# Side-chain changes in a minibinder against a DUF1579 domain-containing protein

Target sequence: MKEFEPLMGEWHSEGEVPMEPPMKLSAETKIERLGKFILLSSVSEPAEMPDSISIIGGAPDGEPQPMHYFDSRGVKRLFMMALEGSTWKIWRASGEDWNGPNGPGFNQRFIGEISADGQTIEARWERGMGDAGDQWETDFPIKYFRK

Starting binder, 77 residues: MSEESRRIQRRFLRKARKLFRKAKRELRKGKDKDEVLEEFKIRLAFLKYFYRGDLDDGAKRKAERLLRKLEREVEKS

The predicted pose of the binder on its target:
Amino acid sequence: MKEFEPLMGEWHSEGEVPMEPPMKLSAETKIERLGKFILLSSVSEPAEMPDSISIIGGAPDGEPQPMHYFDSRGVKRLFMMALEGSTWKIWRASGEDWNGPNGPGFNQRFIGEISADGQTIEARWERGMGDAGDQWETDFPIKYFRK
Amino acid sequence: MSEESRRIQRRFLRKARKLFRKAKRELRKGKDKDEVLEEFKIRLAFLKYFYRGDLDDGAKRKAERLLRKLEREVEKS
């Protein structure tokens, strides 16, 4: 779990869904230790964007960690999370059904790059299209600023 | 349709009705009617975006009926 130290703390994030009019997104995110686990919580804008909490951990150190996600819509998801060098990754766990009631109708992943000074993260959520959910395209970009 | 999906759709509709009630209150208070209608359309579109995997045709029709009701209110005022 020490590999996640660069993520610890409080972040402000901004993003934009390119719809008409564009939906500007922001969130306040706290990433903190909960014993051997990580607690990640977000409070989001606009009001239509769900607030969420995730608990990360339970796999051996150095491996991708399960991320149990819950949000204010009543959605629950199982993701995997890793930080490999400066690259922060989140993806849906094997066997998760993105076409079910807890999925958005497409596969999902998140990729972010932590800056050298640790003060920003340039990231994006992606949609996985096609029957296998492996034809990736950007859903929306998101940039984190350490508070 | 699963019970989980029905719950999520009910939550969507509760939020859509809340947006509608807010819009009606703003009209009663004299807020500009074109601004009220436009804001409702925008917020409903945002809400639909976040629930897009769970909306069946019935939920979509119910949300559309709220929009049409608000359009009539705006046209009358």

The site on the DUF1579 domain-containing protein combined strand and loop residues. It included a nonpolar patch (V17, M19, P21, M23), the acidic E48 and D139, and the basic R73 and R77. The binder met it mainly through helix 2, from I42 to R52, with R11 of helix 1 reaching target R73.

All structures, and all effects on binding, were computed rather than measured. Each mutant was compared with the parent, meaning the best design up to that point.

## E4N+R43Y

The E4N+R43Y mutant scored far below the parent. Binder E4, in helix 1, had only grazed the target, whereas R43, in helix 2, had formed a salt bridge with target E48. Tyrosine cannot supply that positive charge, a plausible cause, although the changes were not separated and the mutant had no reliable pose.

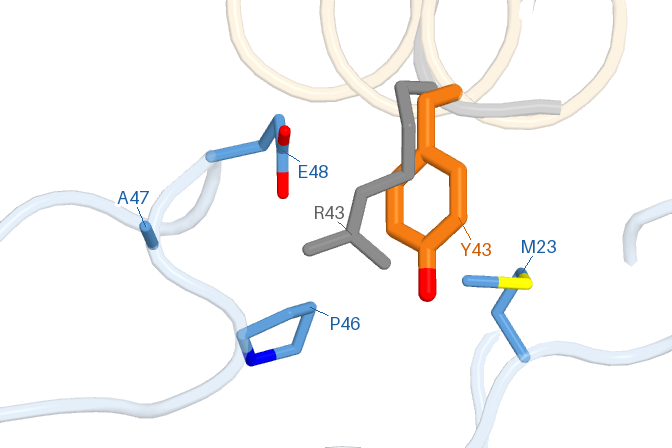
R43Y beside target M23, P46, A47 and E48, with the old side chain gray, the new one orange and target residues blue. In every panel, a dashed line is a polar contact in that particular model; only those that persist from model to model count as bonds in the text.

## I8M+D54S

I8M+D54S was predicted to bind much worse. Binder I8, in helix 1, had lain at the edge of target R73, V75 and P101, and loop residue D54 near target P101 and G103. The mutant could not be placed with confidence, and such faint contacts did not explain the loss.

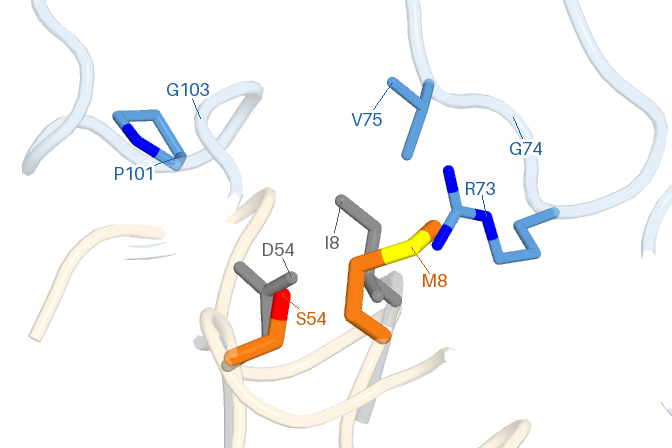
I8M and D54S with target R73, G74, V75, P101 and G103.

## S2N

S2N was expected to leave affinity about unchanged. Serine and asparagine, both small and polar, merely brushed target P101 from the binder's N-terminal loop. The parent was retained.

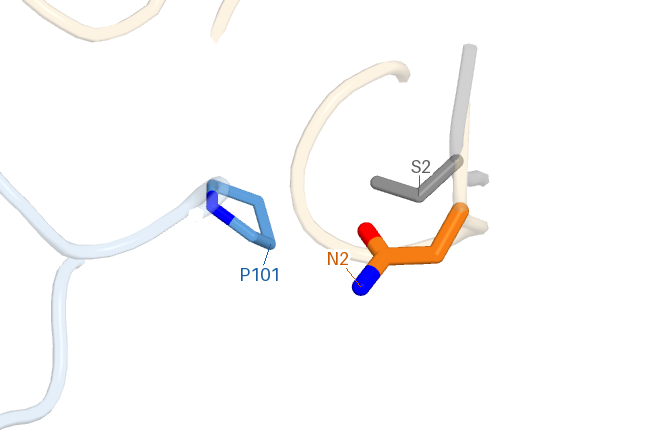
S2N next to target P101.

## F50Q

F50Q was expected to reduce affinity. Binder F50, in helix 2, had rested against target M23, E48, M49 and P50 while its backbone hydrogen-bonded to target R73. No dependable pose emerged with glutamine, whose polar amide was probably a poor substitute for a ring among methionines and proline.

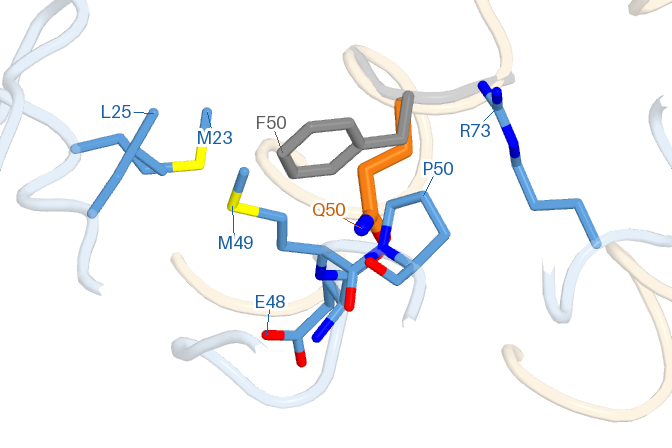
F50Q, laid onto the parent's pose, with target M23, L25, E48, M49, P50 and R73.

## S5A+F46D

Together, S5A and F46D were expected to hurt binding severely. Binder S5, in helix 1, had scarcely reached target P101, but F46, in helix 2, had packed against target M19, M23, P46 and E48. Aspartate would put a negative charge on a largely nonpolar surface beside a glutamate. That made F46D the likelier cause, though it was not tested alone and the mutant's placement was uncertain.

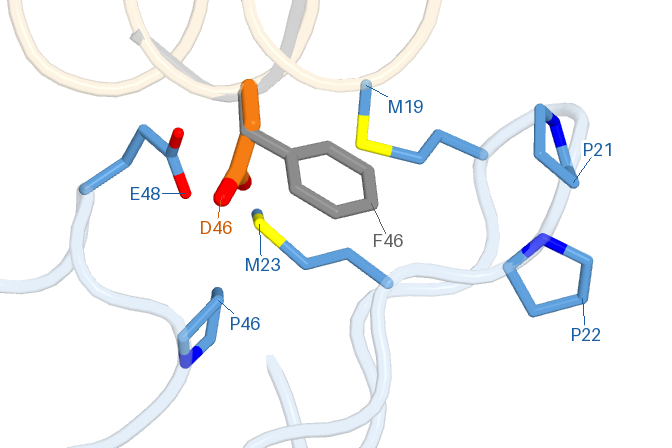
F46D, laid onto the parent's pose, with target M19, P21, P22, M23, P46 and E48.

## Y49L

The Y49L mutant scored far below the parent. From helix 2, binder Y49 had covered target V17 and M23 and hydrogen-bonded to target D139. Leucine kept the nonpolar character but lacked both ring and hydroxyl, and gave no reliable pose. Hydrophobicity alone appeared insufficient here.

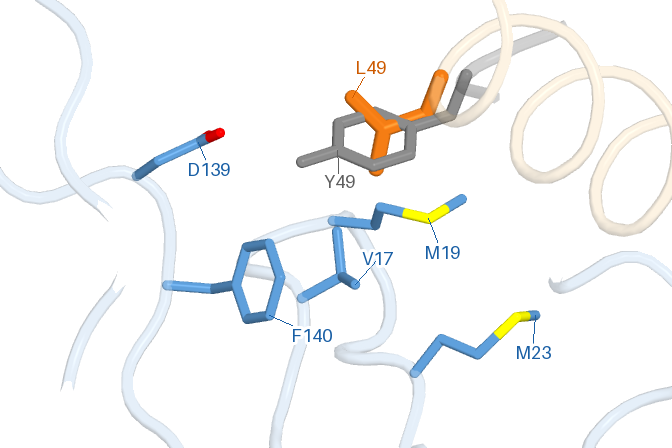
Y49L with target V17, M19, M23, D139 and F140.

## E4K

Binding was predicted to be much worse with E4K. Binder E4 had made only glancing contact with target G74, P101 and N102, which did not account for the result. Reversing the charge near target K76 may have been unfavorable, but there was no trustworthy pose to confirm this.

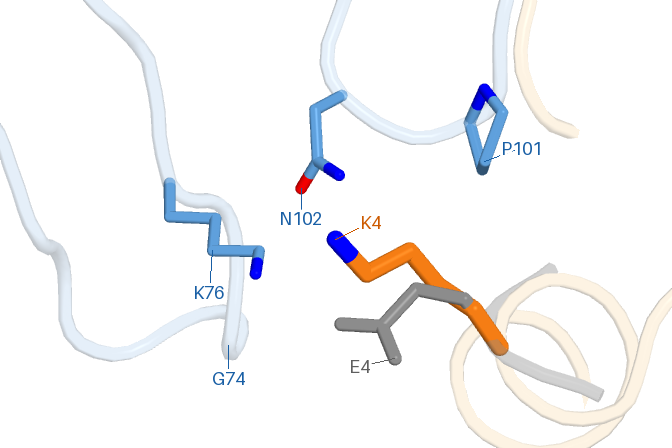
E4K, laid onto the parent's pose, with target G74, K76, P101 and N102.

## E4N+G53D

E4N+G53D was expected to enhance affinity and became the parent. Binder N4 remained peripheral, near target G74 and K76. In the loop after helix 2, G53 had only skimmed target G103 and P104, whereas D53 formed a salt bridge with target R77 and packed against target F106. The backbone of binder L55 also gained a hydrogen bond to target N102. The new charge pair offered a reasonable explanation, but neither change was isolated.

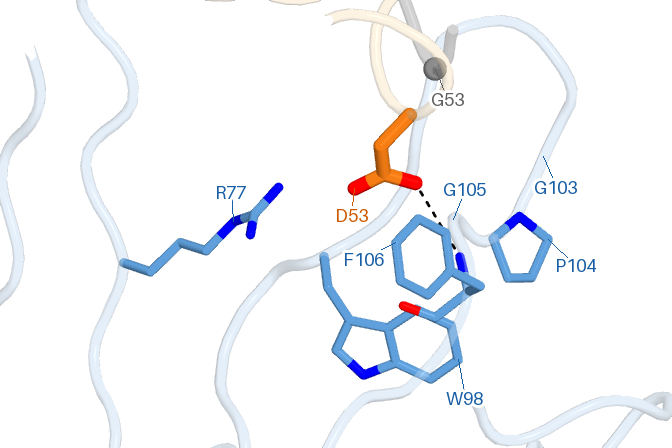
G53D with target R77, W98, G103, P104, G105 and F106.

## Y51V+K60D

Y51V+K60D was expected to reduce affinity sharply. Binder Y51, in helix 2, had lain against target R73, while K60, in helix 3, had just reached target N102. Valine would offer the arginine much less surface than an aromatic ring, and K60D reversed a charge. With no convincing pose, either could have been responsible.

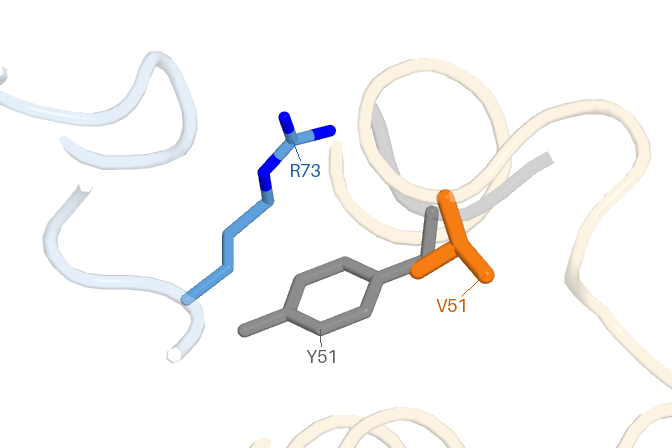
Y51V, laid onto the parent's pose, with target R73.

## Y49F

The Y49F mutant scored about level with the parent and was not adopted. Binder F49 lost the hydrogen bond to target D139, but kept the packing against target V17 and M23 and added target F140. Set beside Y49L, this suggested that the ring mattered more than the hydroxyl.

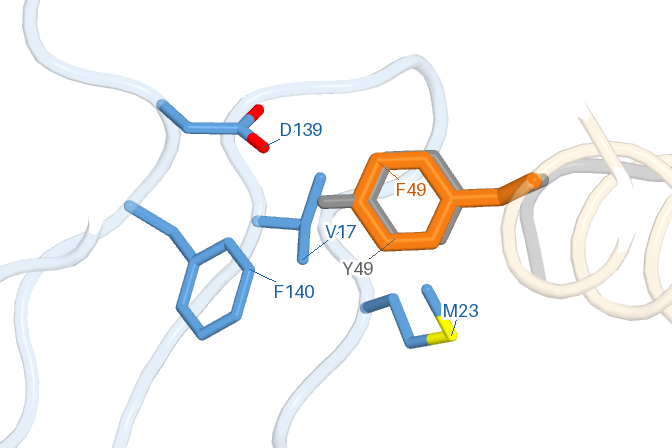
Y49F with target V17, M23, D139 and F140.

## R52W

R52W was predicted to bind far worse. Binder R52, at the end of helix 2, had formed a salt bridge with target D139, despite lying close to the like charge of target R127. Tryptophan removed both charge interactions, added a rigid ring and left the pose unresolved. The salt bridge may have been worth more than any relief from repulsion.

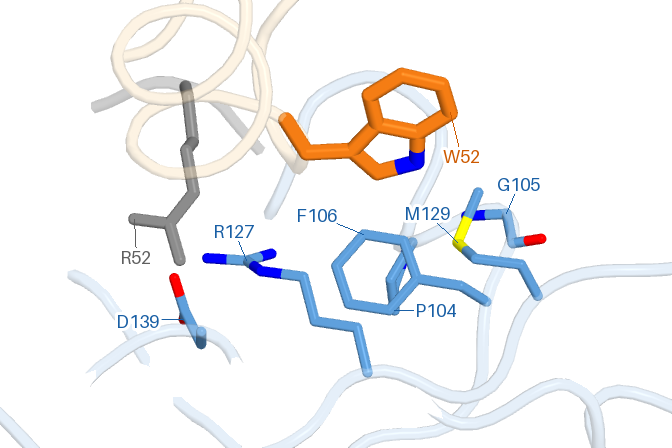
R52W with target P104, G105, F106, R127, M129 and D139.

## D54Y

D54Y was expected to help binding and was carried forward. The binder's loop aspartate had hardly engaged target V75 and P101. Tyrosine packed against target V75 and hydrogen-bonded to target R77. A long side chain with a nonpolar ring and a polar tip seemed well matched to this pair.

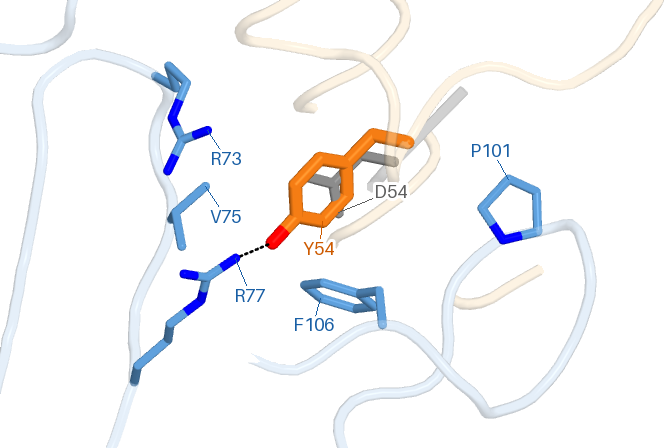
D54Y with target R73, V75, R77, P101 and F106.

## R7H+F50Q

The R7H+F50Q mutant scored below the parent, and its pose differed. Binder R7, in helix 1, had hydrogen-bonded to the backbone of target G74, whereas H7 only grazed target D131. Binder Q50 left the phenylalanine's site at target M23, L25, E48, M49 and P50. It instead packed against target F106 and R127, with hydrogen bonds to R127 and D139. These contacts apparently did not make up for those lost, consistent with F50Q alone, though R7H may have contributed.

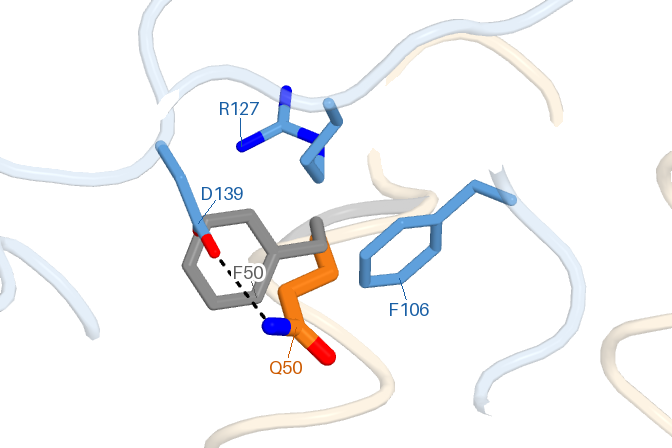
F50Q with target F106, R127 and D139, the old binder laid onto the new pose.

## I42K+F46Y

Predicted binding was essentially unchanged by I42K+F46Y, so the parent stayed. Both positions lay in helix 2. Binder K42 packed against target P21 as isoleucine had, presumably through its aliphatic stem. Y46 kept the phenylalanine's contacts and added a hydrogen bond to the backbone of target P22, while binder Y49 gained contact with target M19. The additions brought no net benefit.

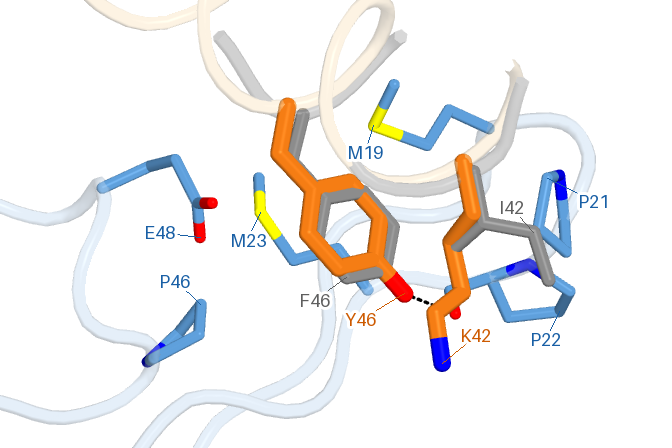
F46Y and I42K with target M19, P21, P22, M23, P46 and E48.

## L19Q+D56L

L19Q+D56L was expected to hurt binding. Binder L19, in helix 1, had been marginally in contact with target E48, and Q19 made no persistent contact. In the binder's loop, D56 had packed against target P101, whereas L56 met target N102. Binder M1 also lost its contact with target P101. Looser packing around this proline may have mattered, although the changes were not separated.

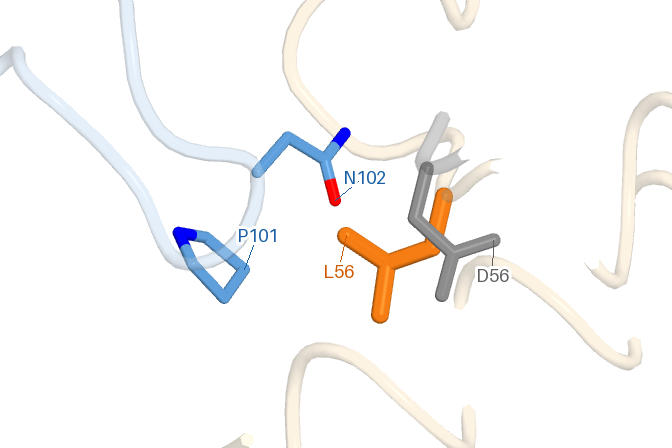
D56L with target P101 and N102.

## S5E+Y51M

The S5E+Y51M mutant scored far below the parent. Binder S5 had made no lasting contact, and E5 only brushed target N99 and G100. M51 still lay against target R73, while binder M1 lost target P101. Methionine may have suited the arginine less well than a ring did, but these modest differences did not explain so large a drop.

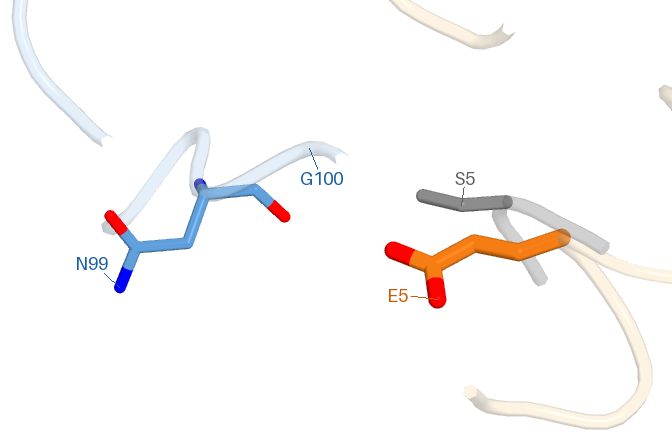
S5E with target N99 and G100.

## F46Y+Y49G

F46Y+Y49G was predicted to bind much worse. Glycine removed the binder ring that had covered target V17 and M23, along with its hydrogen bond to target D139, and could also have destabilized helix 2. No reliable pose was found. Because F46Y had been tolerated alongside I42K, Y49G was the more probable cause.

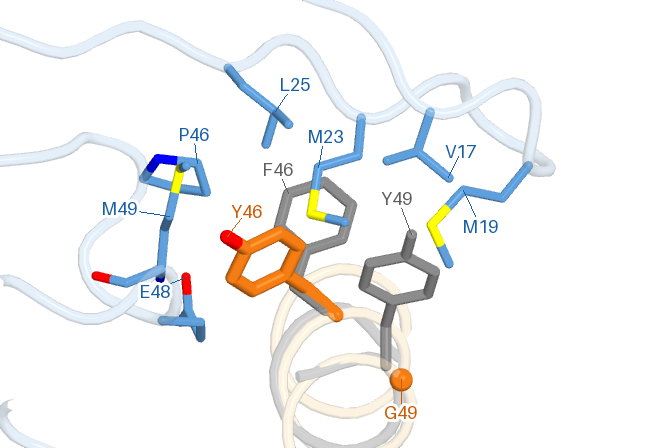
F46Y and Y49G, laid onto the parent's pose, with target V17, M19, M23, L25, P46, E48 and M49.

## I42K+Y49F

I42K+Y49F was expected to enhance affinity and replaced the parent. Binder K42 preserved the contact with target P21. F49 kept target V17 and M23 and exchanged the hydrogen bond to target D139 for packing against target F140. A more continuous nonpolar contact may have helped. However, Y49F had been neutral in an earlier parent, as had I42K when paired with F46Y, so neither could be credited alone.

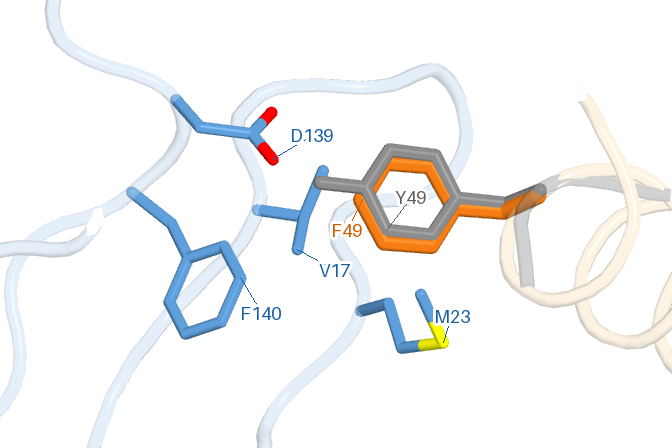
Y49F with target V17, M23, D139 and F140.

## E4N+I42K+Y49F+G53D+D54Y

The best design overall carried these changes and scored far above the starting binder, with a confidently modelled interface.

Final binder: MSENSRRIQRRFLRKARKLFRKAKRELRKGKDKDEVLEEFKKRLAFLKFFYRDYLDDGAKRKAERLLRKLEREVEKS

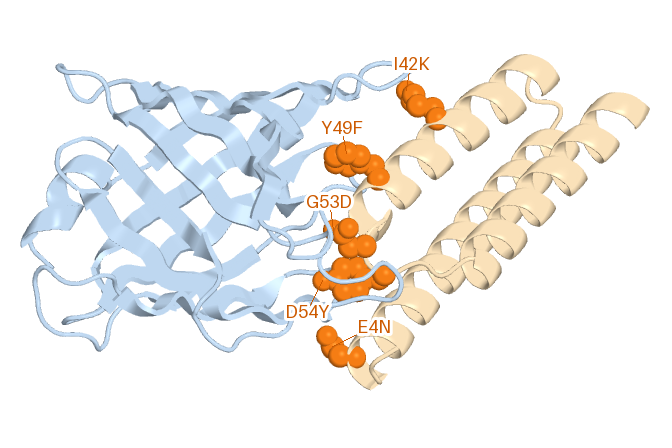
The whole final complex, with the target pale blue, the binder pale orange and side chains that differ from the start as orange spheres.

## What the predictions favored

The predictions favored aromatic side chains at binder positions 46, 49 and 50, covering the target surface around M23. Phenylalanine or tyrosine served at 46 and 49, and phenylalanine outscored glutamine at 50. Position 42 accepted isoleucine or lysine against target P21.

Around this core, they favored keeping binder R43 opposite target E48, R52 opposite target D139, and Y51 against target R73, which binder R11 also contacted. The evidence for R43 and Y51 came only from paired changes. In the following loop, tyrosine at 54 was favored for reaching target V75 and R77. Aspartate at 53 arrived with E4N and still packed against target F106 in the final model, although its salt bridge to target R77 was no longer evident. Binder M1 and D56 lay against target P101.

The single changes to avoid were leucine at binder position 49, glutamine at 50, tryptophan at 52 and lysine at 4. Aspartate at 46 and glycine at 49 were also suspect. Light contact did not guarantee that a position was free to vary, since S2N was neutral but E4K was expected to reduce affinity greatly.